Engineer: The target is a DUF4325 domain-containing protein from Pseudomonadota, possibly just one domain of it. Its site spans helices, strands and a loop.

Target sequence: MAYAMNTMRSNISLNQYARGHLVGARATASPLREEVEIALAQGFEVAFDFSGVEATQSFIDELVGVLILRHGPDILGRLIFKSCSEDVQAIIEFVATDRCDQYIKSHSH

Starting nanobody, numbered sequentially along the chain: QLQLVESGGGLVQAGGSMRLSCAASRNISQDTLGWHRQAPGKQRELVAKIYLPVTNYADSVKGRFTISRDNTKNTVYLQMNSLKVEDTAVYYCAAEDRADNKTYWGQGTQVTVSS

Here is the predicted structure of the unmutated complex.
Amino acid sequence: MAYAMNTMRSNISLNQYARGHLVGARATASPLREEVEIALAQGFEVAFDFSGVEATQSFIDELVGVLILRHGPDILGRLIFKSCSEDVQAIIEFVATDRCDQYIKSHSH
Amino acid sequence: QLQLVESGGGLVQAGGSMRLSCAASRNISQDTLGWHRQAPGKQRELVAKIYLPVTNYADSVKGRFTISRDNTKNTVYLQMNSLKVEDTAVYYCAAEDRADNKTYWGQGTQVTVSS
């Protein structure tokens, strides 16, 4: 128990941002990403709970893709994605791959 | 609950190449996937891992081994080039479920590199 407390995890439930079953807008994602950056700066891992929701590529890119571009691919090791539908899993994989590739290209010769 | 089955091992001459495969019983796109190996009388060691697009390698295999995956087939691969006798080991596929911190292991496949 005490050792587990040194690996602090902030949990964010995404259903509170959904309209029906969908979170879609970059404007919804952007302030959430800023909260994530604060938690990451404090040493937390961040878990995103997708229970009961679908998410658009635009939302996931603003939330996760921008984090990768700002902080580099290693930030992904501190992000956990929970209860994702198959479509959300596919979008996360696509966004992460695309933005990691973009980061690497912009930081190479 | 998650089953992993390795294949592709066997006997190969030093300098040769071999590809290992690991088939998973469910979608593994969100797991940390890895290959570990255990030589006789030694502890199991990490060889390579992949999480989303990010890969990491043990120094001893960097530049010679490549981890990859095919999410449509729920399969992870280890391409091994420029094999050395010291690469001889049982190779294990591993998947770590990030949500519950459980690690699942395959049964292992023997790789033997002859000089």

Analyst: All structures and binding outcomes here are predictions, with no measurements behind them. Each round modifies the template, the best design so far.

Engineer: What does Gln30Leu do in CDR1?

Analyst: Computed binding goes up. Glutamine rests against target Gln89, while leucine also reaches Phe81, Cys84 and Ile92, a nonpolar patch that probably suits it better than an amide. This becomes the template.

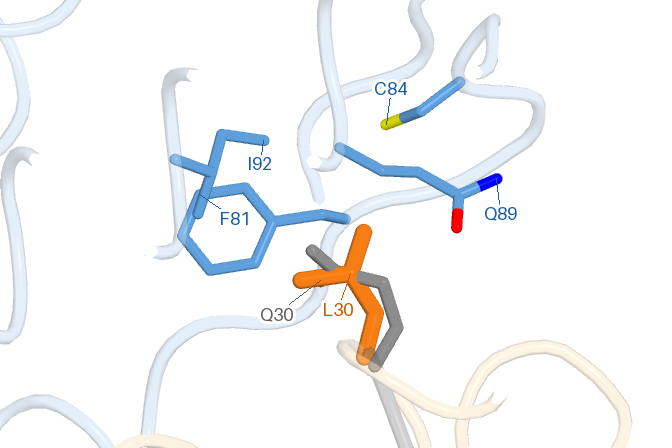
Gln30Leu beside target Phe81, Cys84, Gln89 and Ile92, with the old side chain gray, the new orange and target residues blue. Only one of the repeated predictions is pictured each time, with dashes for its possible hydrogen bonds; the text goes by what most predictions agree on, which may be fewer bonds.

Engineer: And Tyr51Trp with Pro53Lys, in CDR2?

Analyst: The pair is predicted to be very harmful. Tyr51 lies against target Leu76 and Gly77 and hydrogen-bonds to the Leu79 backbone; Pro53 meets target Leu76, Ala96, Thr97 and Cys100. The variant cannot be placed reliably, so added bulk and charge are only suspects.

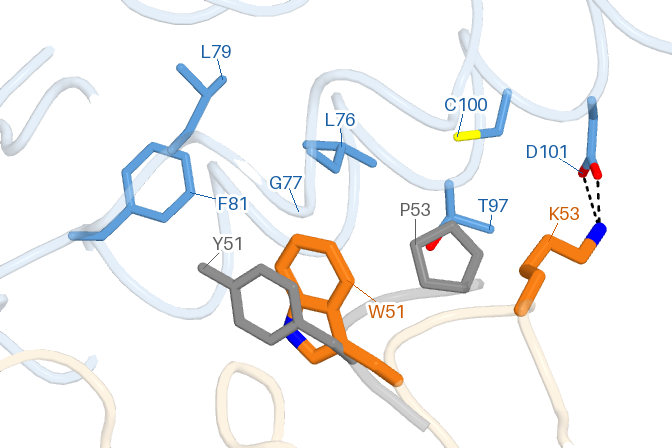
Tyr51Trp and Pro53Lys near target Leu76, Gly77, Thr97 and Cys100.

Engineer: How about Thr55Pro in CDR2 with Asp100Glu in CDR3?

Analyst: Together they are predicted to be helpful, and both enter the template. Neither position keeps contact with the target before or after, so contacts don't explain the gain.

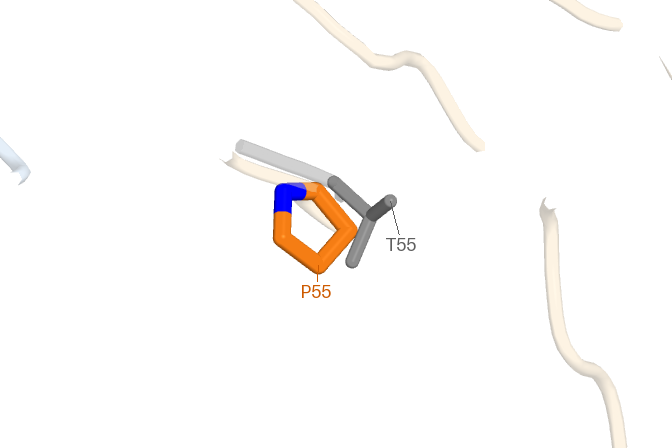
Thr55Pro, with no target residue close enough to show.

Engineer: Val54Trp in CDR2 with Ala99Asp in CDR3?

Analyst: Computed binding goes down sharply. Tryptophan retains valine's contact with target Pro73 and hydrogen-bonds to Asp74. Aspartate, like alanine, touches target Lys82, and adds a salt bridge. The new bonds may not repay the cost of accommodating bulk or stripping water from a charge.

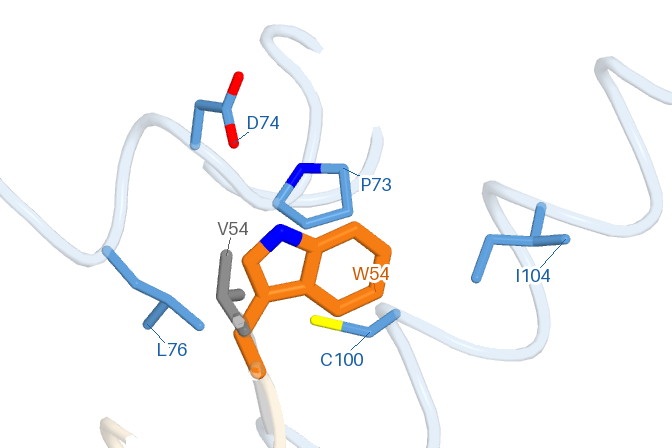
Val54Trp near target Pro73 and Asp74.

Engineer: What if Val54Trp comes with Leu52Trp?

Analyst: That is predicted to be very harmful too. Position 52 keeps target Leu76, Ile92 and Ala96 and adds Glu93, while Trp54 reaches target Ile104. CDR1 gains hydrogen bonds, but binder Tyr51 loses its backbone bond, and binder Leu30 and Pro53 leave target Cys84 and Leu76, respectively. The large rings seem to displace their neighbors.

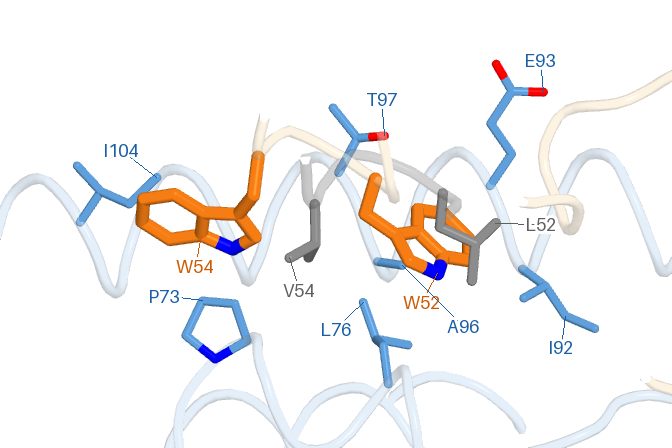
Leu52Trp and Val54Trp among target Pro73, Leu76, Ile92, Ala96 and Ile104.

Engineer: Tyr51Lys with Ala99Ile?

Analyst: Computed binding goes far down. Lysine hydrogen-bonds to the target backbone at Leu76 and Leu79 but leaves Gly77, while isoleucine adds target Ile80. Elsewhere, binder Leu30 loses target Phe81, Pro53 loses target Leu76, and Arg98 loses its bond to target Gly77. Those losses may outweigh the gains.

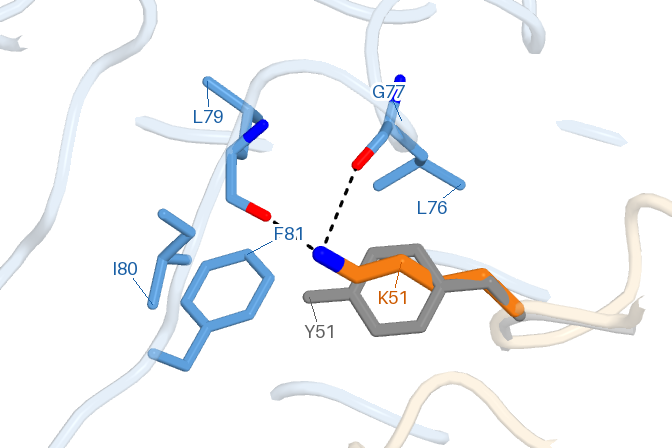
Tyr51Lys beside target Leu76, Gly77 and Leu79.

Engineer: What about Arg98Gly alone, in CDR3?

Analyst: It is predicted to be harmful. Arginine forms a salt bridge with target Glu45, bonds to the Gly77 backbone and leans on Ile80. Glycine offers only a backbone hydrogen bond to target Arg9, apparently a poor exchange.

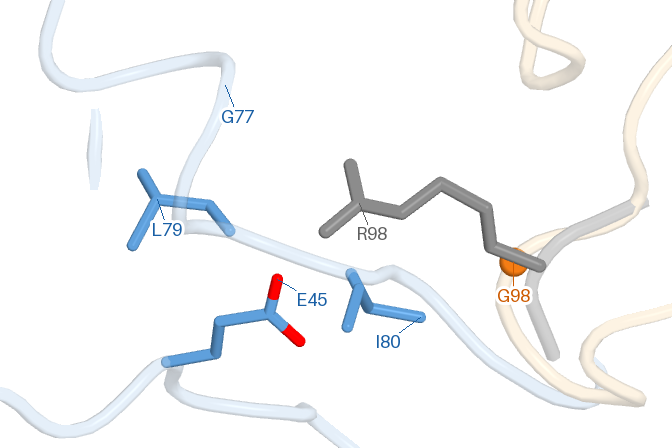
Arg98Gly near target Glu45, Gly77 and Ile80.

Engineer: Ser29Ala in CDR1 with Ala99Tyr?

Analyst: Computed binding goes down. Alanine, like serine, only grazes target Gln89 and Glu93. Tyrosine extends from target Lys82 to Ala47 and Ile80, and its backbone bonds to Arg9. The added contacts leave the decline unexplained.

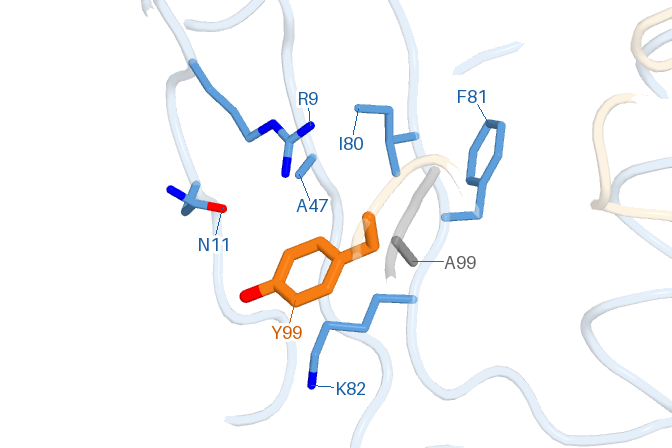
Ala99Tyr near target Arg9, Ala47, Ile80 and Lys82.

Engineer: How does Asn27Ala in CDR1 fare with Pro53Gln?

Analyst: This round is predicted to be very harmful. Position 27 has only marginal contact either way. Glutamine hydrogen-bonds to target Thr97 and keeps Cys100 but gives up Leu76 and Ala96, although binder Val54 picks up the former. Losing proline's compact, rigid ring is a plausible cause, though not isolated here.

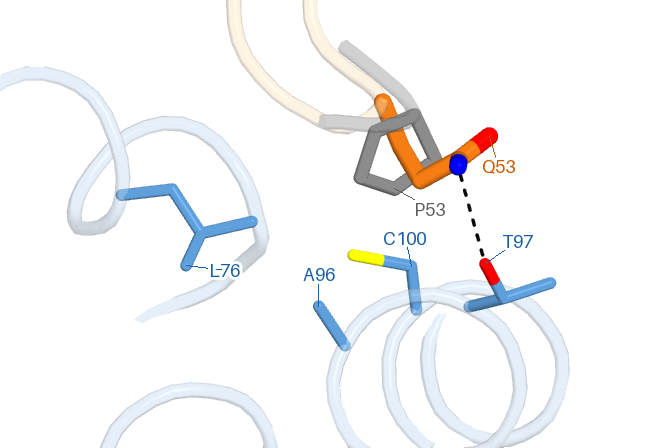
Pro53Gln beside target Leu76, Ala96, Thr97 and Cys100.

Engineer: And Tyr51Thr by itself?

Analyst: Computed binding goes down steeply. Threonine scarcely reaches target Leu76 and Gly77, and the bond to the Leu79 backbone disappears. It has a hydroxyl, but probably lacks the length and broad ring to do tyrosine's job.

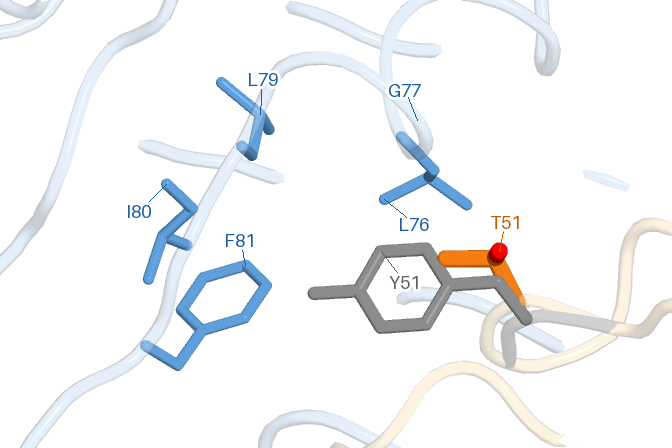
Tyr51Thr beside target Leu76, Gly77 and Leu79.

Engineer: Ile28Val with Ser29Ile, in CDR1?

Analyst: Computed binding goes up sharply, and both join the template. Position 28 has no lasting target contact in either form. Ile29 settles against target Gln89 and Glu93, which serine only brushed. Covering the carbon stems of these polar side chains may explain the gain, though the substitutions come together.

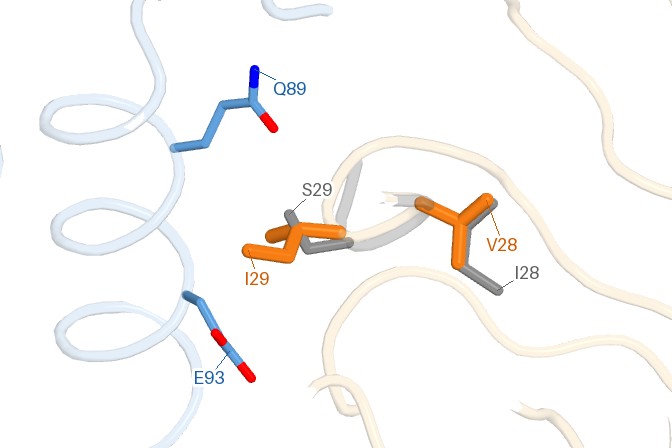
Ile28Val and Ser29Ile with target Gln89 and Glu93.

Engineer: Tyr51Leu with Ala99Val?

Analyst: They are predicted to be harmful. Leucine keeps target Leu76 but loses Gly77 and the Leu79 bond, while valine stays on target Lys82. Binder Pro53 leaves target Leu76. Binder Arg98 leaves target Ile80 but bonds to the Leu79 backbone, perhaps partly compensating.

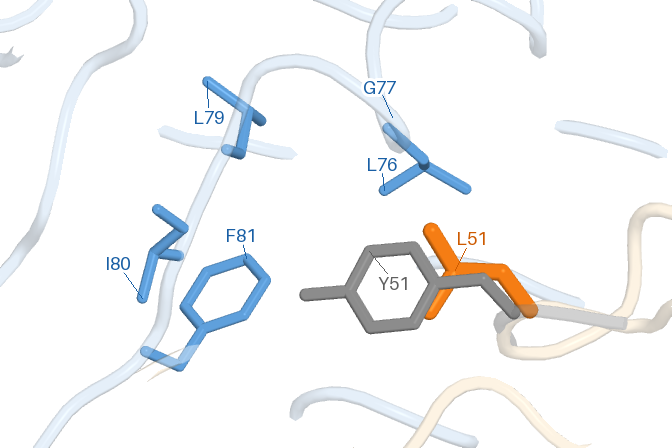
Tyr51Leu near target Leu76, Gly77, Leu79 and Ile80.

Engineer: What happens with Ile29Leu and Leu30Trp?

Analyst: Computed binding goes down a long way. Both positions keep their target partners, but binder Leu52 trades target Ile92 and Ala96 for Phe81. Tryptophan may crowd the shared patch, though altered branching at position 29 could also matter.

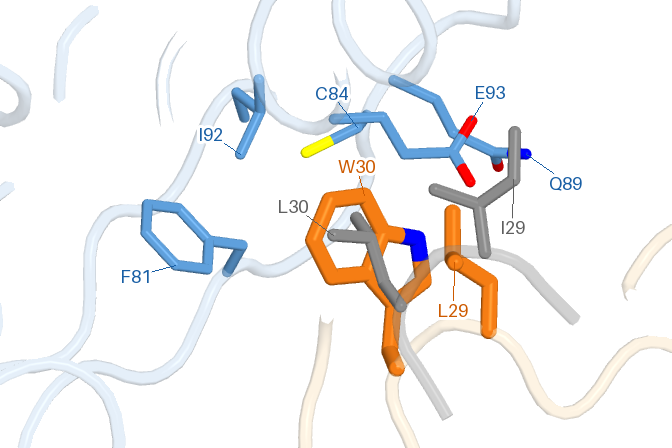
Ile29Leu and Leu30Trp against target Phe81, Cys84, Gln89, Ile92 and Glu93.

Engineer: Tyr51Leu paired with Pro53Met?

Analyst: The combination is predicted to be harmful. Leucine again loses the bond to target Leu79, which binder Arg98 takes up. Of proline's partners, methionine keeps only target Cys100, and binder Leu52 swaps target Ile92 and Ala96 for Glu93. CDR2 seems to fit the helices less closely.

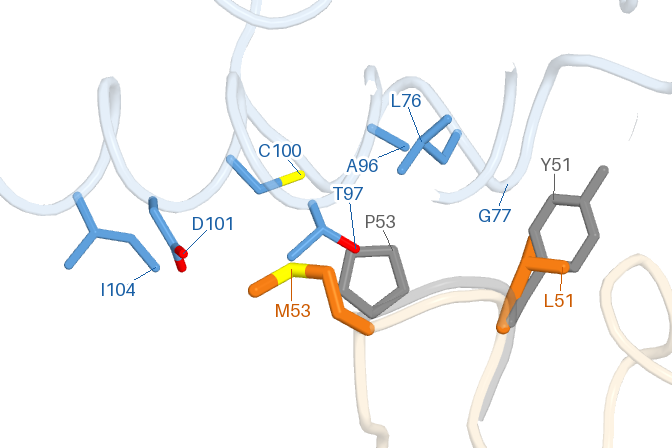
Tyr51Leu and Pro53Met near target Leu76, Gly77, Ala96 and Cys100.

Engineer: Asp31Leu with Thr32Val, in CDR1?

Analyst: These are predicted to be harmless, with computed binding about level. Neither the old nor the new residues engage the target consistently, and the template stays as it is.

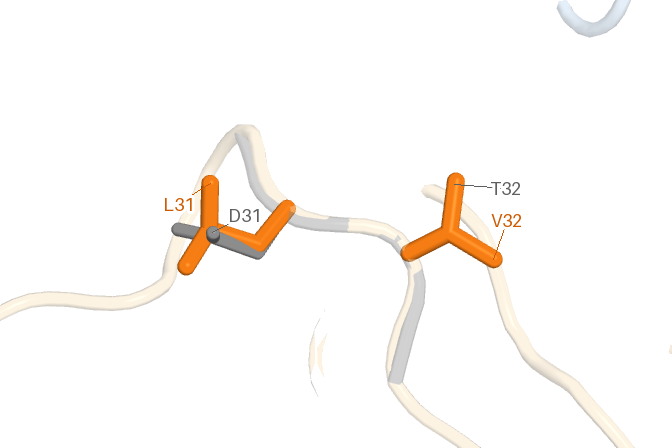
Asp31Leu and Thr32Val, with no target residue close enough to show.

Engineer: What does Leu52Lys do?

Analyst: It is predicted to be very harmful. Leucine sits among target Leu76, Ile92 and Ala96, where burying a charge would probably be costly. No dependable binding arrangement emerges for lysine.

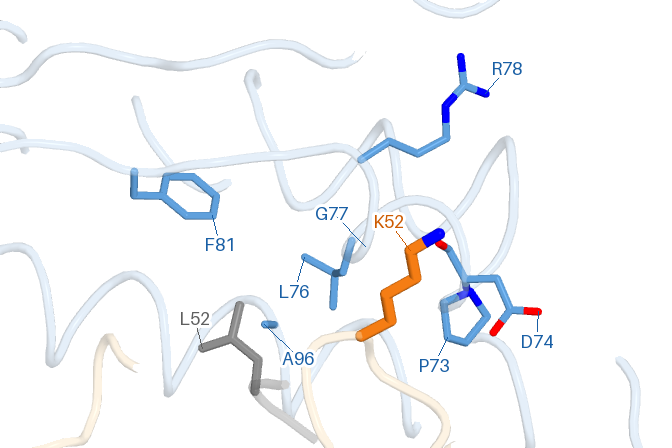
Leu52Lys, overlaid on the template's pose, near target Leu76, Phe81 and Ala96.

Engineer: And Ile29Ala?

Analyst: Computed binding goes down. Alanine only skims target Gln89 and Glu93, which isoleucine covers. This supports a contribution from Ile29 to the earlier paired gain.

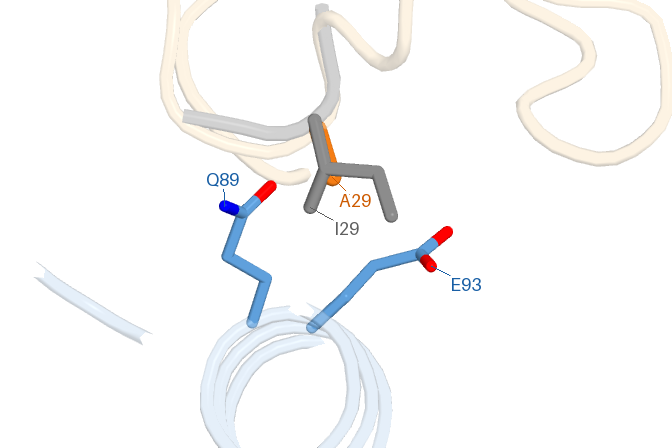
Ile29Ala beside target Gln89 and Glu93.

Engineer: Which design ranks best overall?

Analyst: The template carrying Ile28Val, Ser29Ile, Gln30Leu, Thr55Pro and Asp100Glu, whose computed binding is far above the start's and whose interface is predicted with confidence.

Its sequence: QLQLVESGGGLVQAGGSMRLSCAASRNVILDTLGWHRQAPGKQRELVAKIYLPVPNYADSVKGRFTISRDNTKNTVYLQMNSLKVEDTAVYYCAAEDRAENKTYWGQGTQVTVSS

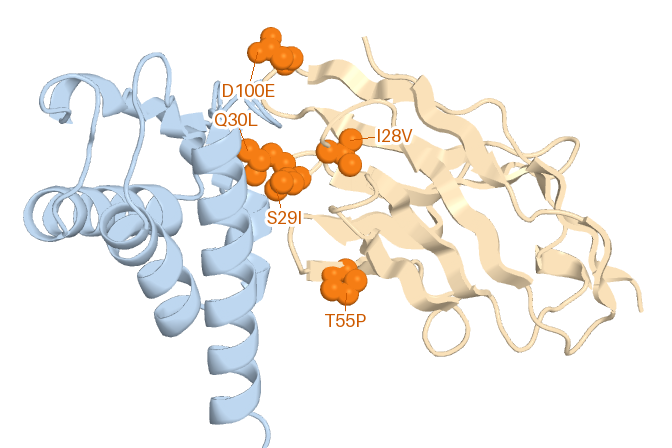
The final complex, with the target pale blue, the binder pale orange and side chains that differ from the start as orange spheres.

Engineer: So what does this target want from a binder?

Analyst: The predictions favor medium-sized nonpolar side chains: Ile29 against target Gln89 and Glu93, Leu30 on the patch around target Phe81 and Ile92, and Leu52 among target Leu76, Ile92 and Ala96. Compact Pro53 and Val54 suit the helices. Tyr51 combines a ring with a hydrogen bond to the target backbone, and Arg98 supplies a long, positive side chain for target Glu45.

They disfavor shortening binder positions 29, 51 or 98, or putting lysine at 52. Every variant with tryptophan at 30, 51, 52 or 54, or a replacement for Pro53 or Ala99, also ranks lower, though always with another substitution alongside. Overall, the predictions favor preserving the fit across the loops over simply adding contacts.